# A nanobody against LYR motif-containing protein 2

The target is LYR motif-containing protein 2 from Orbiculariae.

Target sequence: MTASSKQTLTLTKFLLRSKTLKLYRDILRTIKRIPNKEHQAELKSWVRRDFENNKHLTNEDAIKYNLNRGKSFYEELLSSLNLAVS

Starting nanobody, numbered sequentially along the chain: QVQLQESGGGLVQPGGSLRLSCAASGDISGVAIMGWYRQSPGKQRELVATIFKSGFTVHVYSVKGRFTISRENAKNAWYLQMNSLKPEDTGVYYCHASRLFQPQSWGQGTQVTVSS

Predicted complex (target, then binder):
């Protein structure tokens, strides 16, 4: 069955997109911890814009690169908010 | 790529003040998190203060009320005003910038020494 290799590539991109969506949701959820709603809304808007500008990526290496960079950003965001005493 | 350059470190007596500056250059569009970290001898690098693109600020408990992070958009710079310095504030201070889909950027560090 030669269709298996095409399905494997499509499945790989699907799984990478699923991980990207999970990262997006995790970031948005973490932003909700910001007490000031105006700051919260502005940061959500920036994050949505960055994900929207990058949702068209089709190259698997580019998607993996973005996912790795986004995880680093997420970890920093989480660390900052976990240590906040604001 | 974002390049960061710290300035303002030095030797100061307990109770004294210093102001650290971080100048950013290169492609700074989309930088969402800016901050200061420090590393004391024998310890891991730790967060000191963060300022978000929105203007929201975070300070860790040990510096709250003494240190203030701020930014100057026109100069692409952020600052750490350090007042009431204590010997335990001694360390290398690093400025930091983060974008969602780009590598994090770090300065080379500036030494702050609080000693009588």

All structures and outcomes described here come from computation, and none has been measured.

1. S54Q+R99T lowers predicted affinity relative to the starting design, which serves as the reference. In CDR2, Q54 keeps the serine's backbone hydrogen bond to target H39 and its packing against H39 and E42, and it also reaches L43. In CDR3, threonine only grazes target F73, as arginine did. Binder L47 and T50 lose their packing against target S80, so the longer side chain may gain its reach at the price of a poorer fit elsewhere.

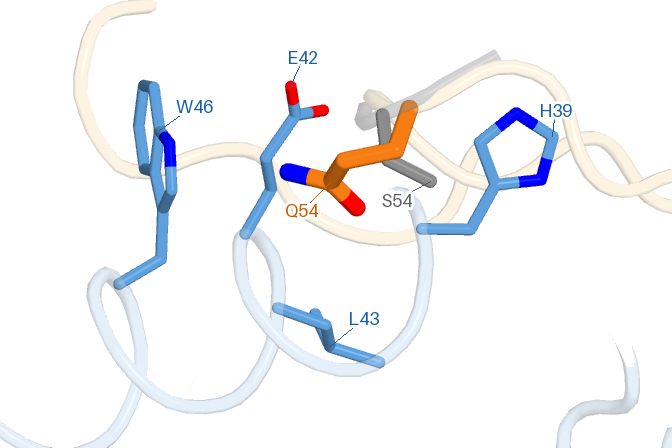
S54Q beside target H39, E42, L43 and W46, with the old side chain in gray, the new one in orange and target residues in blue. Here and below, any dashes link polar atoms that lie close in one sampled model; the discussion ignores those that don't recur across predictions.

2. With S54V+F101L, the modelled interaction gets weaker. V54 reproduces the serine's contacts. At CDR3 position 101, phenylalanine lies against target D50, F51, N54, N66 and G70, whereas leucine gives up F51 and G70 and touches R69. Binder Y37 also replaces H96 as a hydrogen-bond partner of target E76. The loss of ring-to-ring packing with target F51 is a plausible cost, though the two mutations cannot be separated.

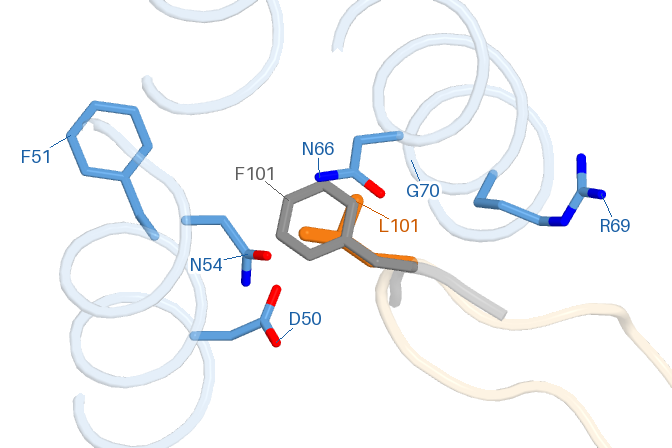
F101L among target D50, F51, N54, N66, R69 and G70.

3. V58P+F101P is predicted to bind far worse, and no reliable complex emerges. In the reference, V58 of CDR2 rests on target A84, and binder F101 covers a broad patch around target F51. Proline restricts the backbone, lacks an amide hydrogen and cannot match the reach of a phenyl ring, so either mutation could be disruptive.

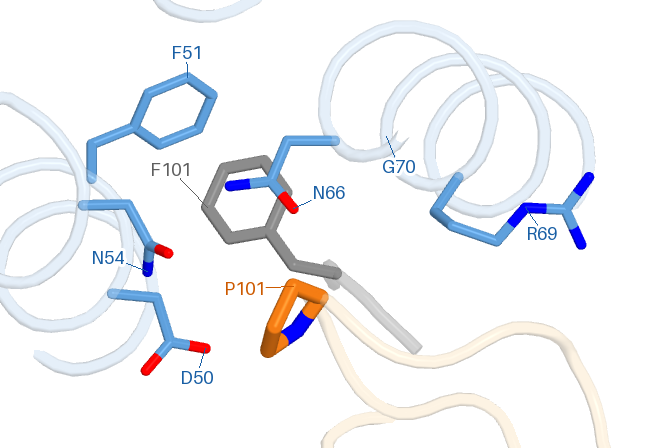
F101P laid onto the reference pose, near target D50, F51, N54 and N66.

4. Predicted affinity falls sharply for S98T+L100I, which has no dependable binding pose. Both sites are in CDR3. Binder S98 normally hydrogen-bonds to target E76, while L100 packs among target V47, D50, F51 and F73 and forms a backbone-to-backbone hydrogen bond with G70. Each mutation puts a branch next to the main chain, and together they may strain the loop, but the blame cannot be assigned to either alone.

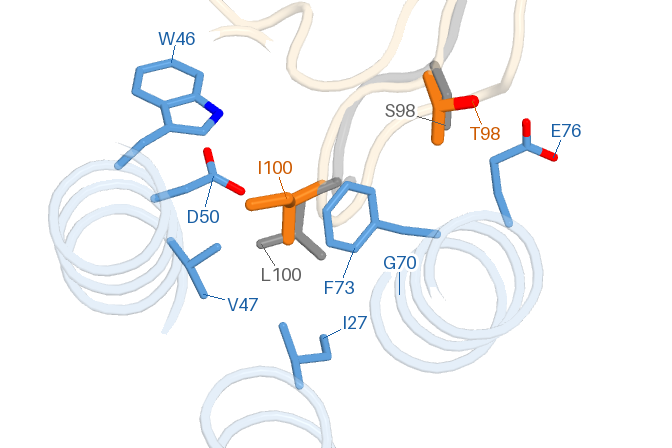
S98T and L100I with target V47, D50, G70, F73 and E76.

5. V58F+L100Y is predicted to be very harmful, and the model cannot place the nanobody with confidence. Aromatic rings replace the valine on target A84 and the leucine among target V47, F51 and F73. The latter site is largely hydrophobic and may accommodate neither the bulk of tyrosine nor its hydroxyl.

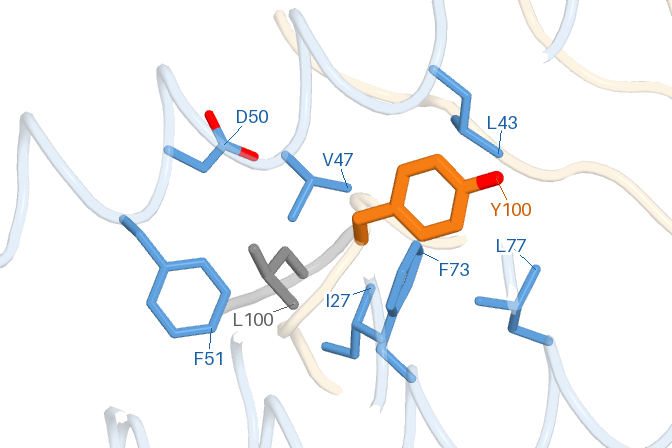
L100Y laid onto the reference pose, amid target I27, V47, F51, F73 and L77.

6. The modelled interaction weakens with S54R+R99G. R54 retains the backbone hydrogen bond to target H39 and forms a salt bridge with E42, but no longer packs on H39. G99 and binder Q102 gain backbone hydrogen bonds to target R69. Meanwhile, packing is lost between binder I33 and target L77, binder L47 and target S80, and binder H96 and target E76. The new polar bonds, which must compete with water, apparently do not repay these losses.

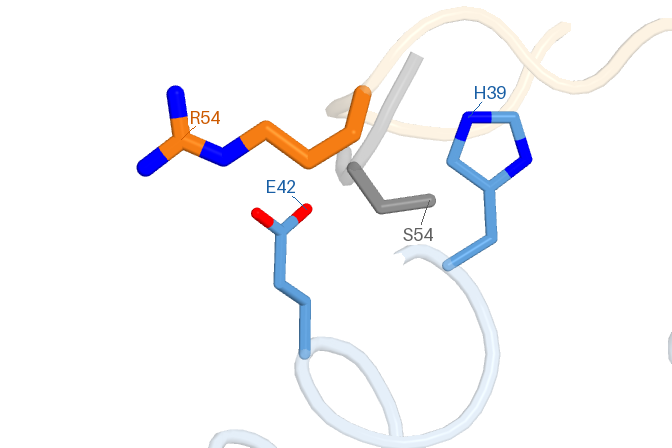
S54R next to target H39 and E42.

7. G55A+V58D is predicted to bind worse. Binder G55 only brushes target H39, and alanine in its place makes a backbone hydrogen bond to E42. D58, however, abandons the valine's contact with target A84 and finds no stable partner, as might be expected of a carboxylate facing a nonpolar surface. Between the two CDR2 mutations, binder F56 loses its hold on the target loop residues I34 and P35.

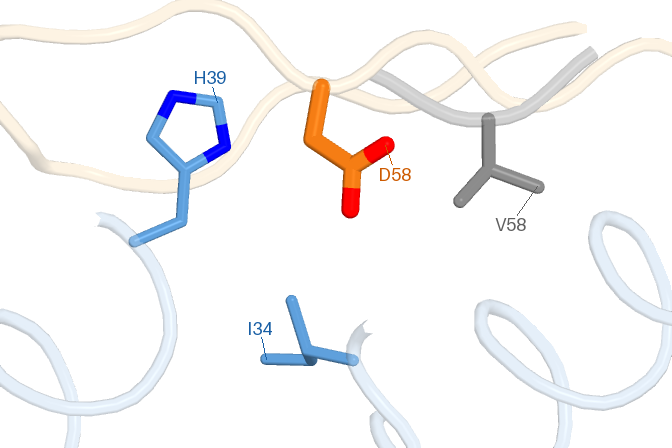
V58D with target I34 and H39, the earlier binder laid onto the new pose.

8. F52Y+F101A brings a large drop in predicted affinity and leaves the pose unresolved. In the reference, F52 of CDR2 packs against target L43 and L77, where an added hydroxyl could be hard to satisfy. Alanine at binder position 101 removes the ring that lies against target F51 and its neighbours. Either change could account for the result.

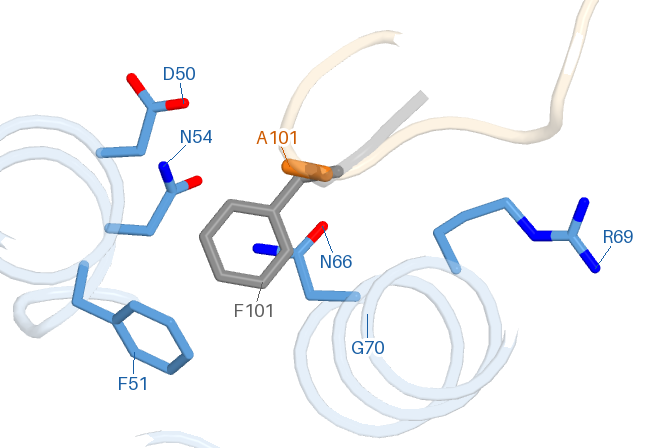
F101A laid onto the reference pose, facing target D50, F51, N54 and N66.

9. For L100F+P103I, the modelled interaction is much weaker, again without a trustworthy pose. Phenylalanine has no hydroxyl, so size or shape may be enough to make an aromatic residue a poor fit between target V47 and F73. The variant also removes binder P103, which touches target R69 and may help hold CDR3 in shape, so this reading is tentative.

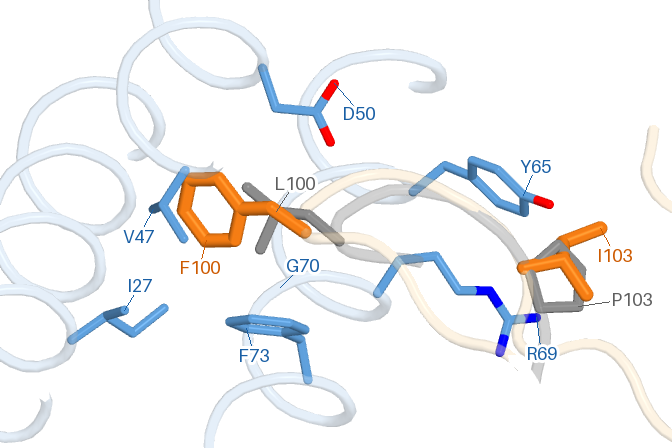
L100F and P103I near target V47, D50, Y65, R69 and F73.

10. Predicted affinity falls with S54H+V58I. H54 makes the same contacts with target H39 and E42 as serine, and I58 extends the valine's footprint from target A84 to S80 and L81. Binder T50, though, loses both its hydrogen bond and its packing with target S80. The isoleucine's added contact may come at the expense of this polar pairing.

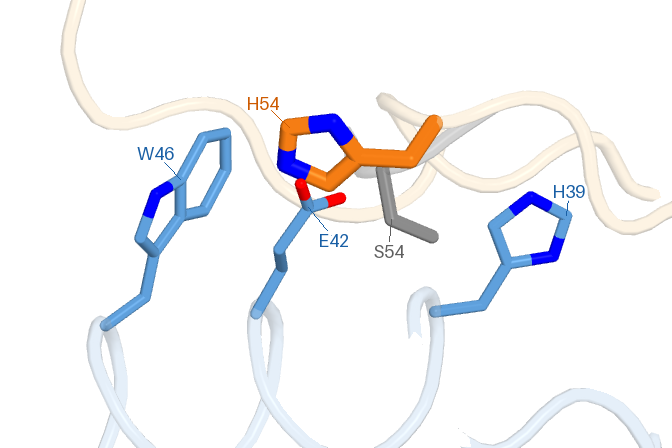
S54H alongside target H39, E42 and W46.

11. F52S+V58I is predicted to be harmful. I58 again covers target S80, L81 and A84. S52 trades the ring's packing on target L43 and L77 for a hydrogen bond to E42, and binder S54 bonds to E42 as well. In CDR1, A32 moves from target F73 to W46, and I33 loses target E76 and L77. The pattern suggests that the ring at binder position 52 supports a hydrophobic cluster that hydrogen bonds cannot replace.

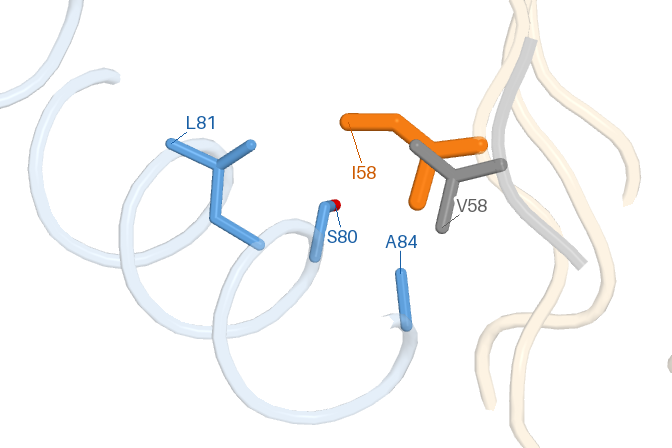
V58I against target S80, L81 and A84.

12. V58F+L100I is also predicted to bind worse. F58 spreads over target S80, L81 and A84, while binder L47 and T50 lose their packing on S80. I100 keeps the backbone bond to target G70 but exchanges F51 for W46. This variant differs from variant 5 only at binder position 100, so isoleucine is better tolerated there than tyrosine in this background, probably because it is closer to leucine in size and character.

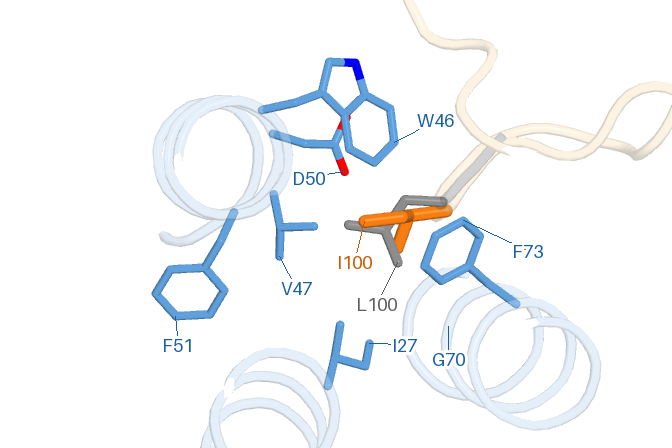
L100I among target W46, V47, D50, F51, G70 and F73.

13. With I33V+L100R, predicted affinity falls steeply and no convincing complex is found. Valine shortens a CDR1 side chain that lies on target F73, E76 and L77. Arginine brings a long, charged group to the site occupied by binder L100. Although target D50 is close by, the surrounding V47, F51 and F73 would be poor neighbours for a charge.

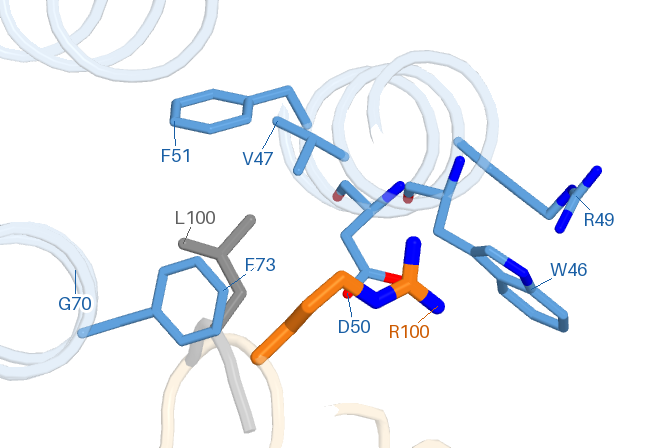
L100R laid onto the reference pose, near target V47, D50, F51 and F73.

14. S98R+F101V makes the modelled interaction far weaker, with no settled pose. Arginine could in principle pair with target E76, but it is much larger than the serine that bonds there in the reference. Valine is probably too short to span the patch around target F51. Every replacement of binder F101 so far has accompanied a predicted loss, though always alongside another mutation.

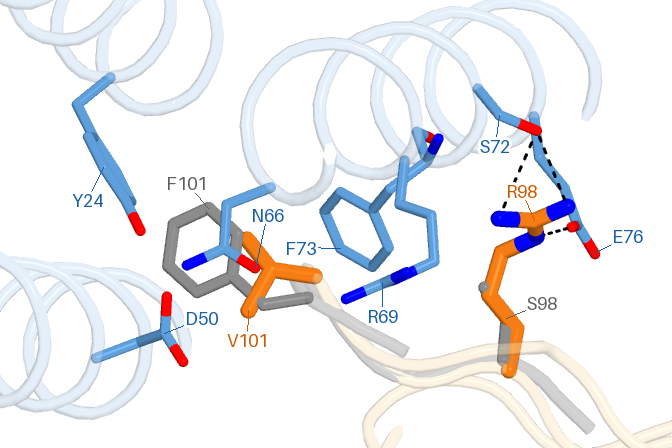
S98R and F101V with target D50, N66, R69, F73 and E76.

15. Predicted affinity rises with R99G+Q102G, and this variant becomes the reference. Both original CDR3 side chains make only glancing contact, R99 with target F73 and Q102 with target R69. G99 remains peripheral, but G102 and binder F101 now form backbone hydrogen bonds to R69. At target E76, binder Y37 gains a hydrogen bond as Q104 loses one. Glycine may let the loop settle closer to the target helix. R99G also appears in variant 6, so it does not guarantee a gain.

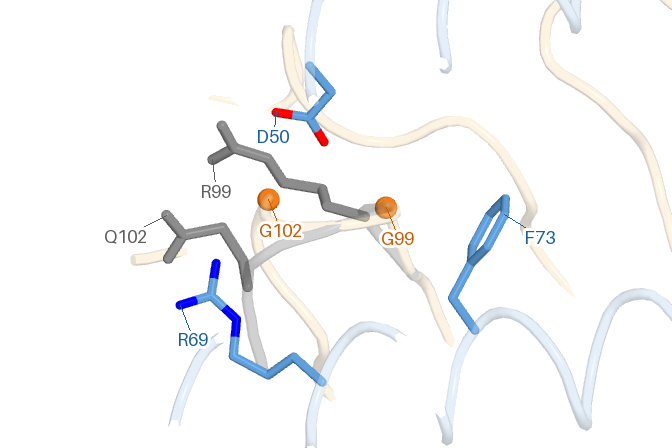
R99G and Q102G near target D50, R69 and F73, the earlier binder laid onto the new pose.

16. A32L+F56Y is predicted to bind far better, and both mutations are carried forward. In CDR1, L32 meets target W46 and F73, as alanine does in the preceding reference, but offers these rings more nonpolar surface. In CDR2, Y56 keeps the phenylalanine's contacts with target I34, P35 and H39. Binder F52 gains target L81, S54 gains W46 and L100 packs on V47, while binder F101 loses its bond to target R69. Tighter packing is a reasonable inference, but the contacts explain neither the size of the gain nor which mutation supplies it.

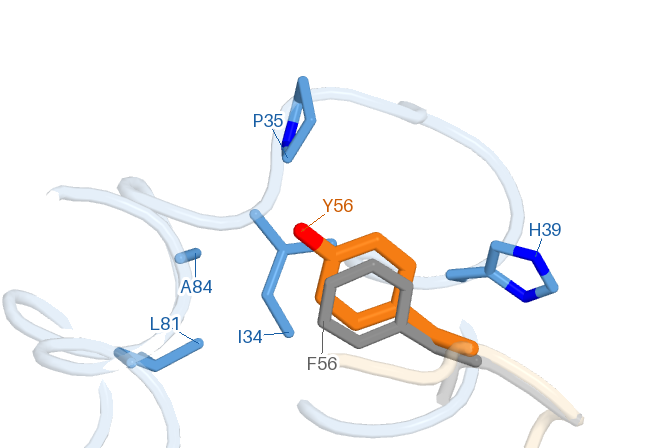
F56Y beside target I34, P35, H39, L81 and A84.

17. The modelled interaction gets stronger with V58L+S98T, which becomes the reference. L58 adds target L81 to the valine's contacts with L83 and A84, a good chemical match for an aliphatic side chain. T98 exchanges the serine's hydrogen bond to target E76 for packing on F73 and E76, and binder L32 now reaches target L43. S98T is also part of variant 4, so its effect evidently depends on the accompanying mutations, or is outweighed by them.

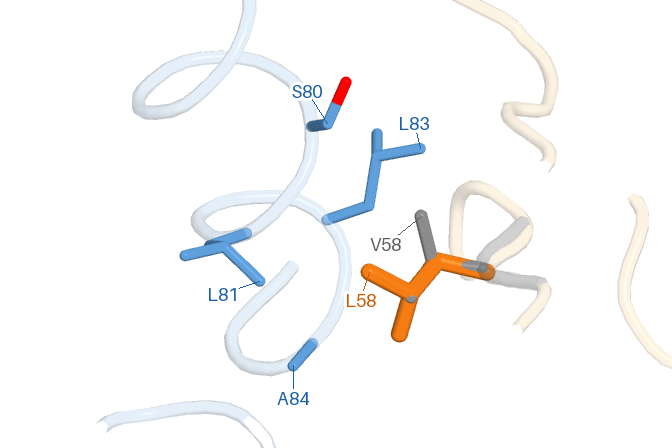
V58L against target S80, L81, L83 and A84.

18. G55T+L58F lowers predicted affinity, and neither mutation is kept. T55 gains a hydrogen bond to target E42, but F58 leaves target L81, L83 and A84 and lies against H39 instead. Binder S54 loses its backbone bond to H39 and its packing on E42 and W46. CDR2 appears to shift, perhaps because the turn needs glycine, because the ring is too bulky, or both.

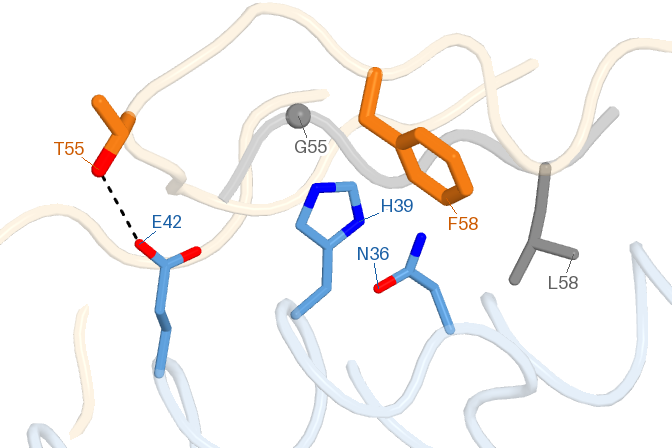
G55T and L58F with target N36, H39 and E42, the earlier binder laid onto the new pose.

The best design is variant 17, which differs from the start by A32L+F56Y+V58L+S98T+R99G+Q102G. It is predicted to bind far better than the starting nanobody, and its interface is modelled with confidence.

Final sequence: QVQLQESGGGLVQPGGSLRLSCAASGDISGVLIMGWYRQSPGKQRELVATIFKSGYTLHVYSVKGRFTISRENAKNAWYLQMNSLKPEDTGVYYCHATGLFGPQSWGQGTQVTVSS

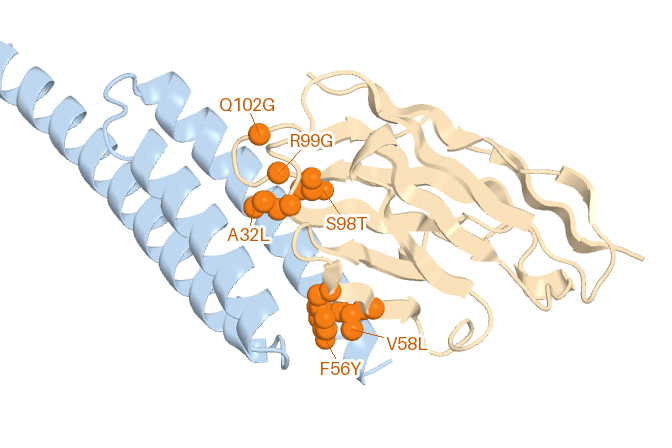
The final complex, with the target in pale blue, the binder in pale orange and the side chains that differ from the start as orange spheres.

The predictions favor a binder that covers this target's hydrophobic helical surface with closely fitting side chains. Binder L32, I33 and F52 together meet target L43, W46, F73, L77 and L81. Binder L100 sits among target V47, F51 and F73, and the ring of F101 lies against target F51. In CDR2, the favored pattern is a small serine at 54 beside target H39, glycine at 55, an aromatic residue at 56 against target I34 and P35, and leucine at 58 on target L81, L83 and A84. Polar support comes from binder Y37 with target E76, T50 with target S80, and the backbone of G102 with target R69, in a CDR3 that also carries T98 and G99.

The predictions disfavor aromatic or charged residues at binder position 100, smaller residues at 52 or 101, larger ones at 54 or 55, and proline, aspartate or phenylalanine at 58. New polar bonds to target E42 repeatedly accompany lost packing and lower predicted affinity. Because the mutations are made in pairs, these preferences are firmer as a pattern than for any single position.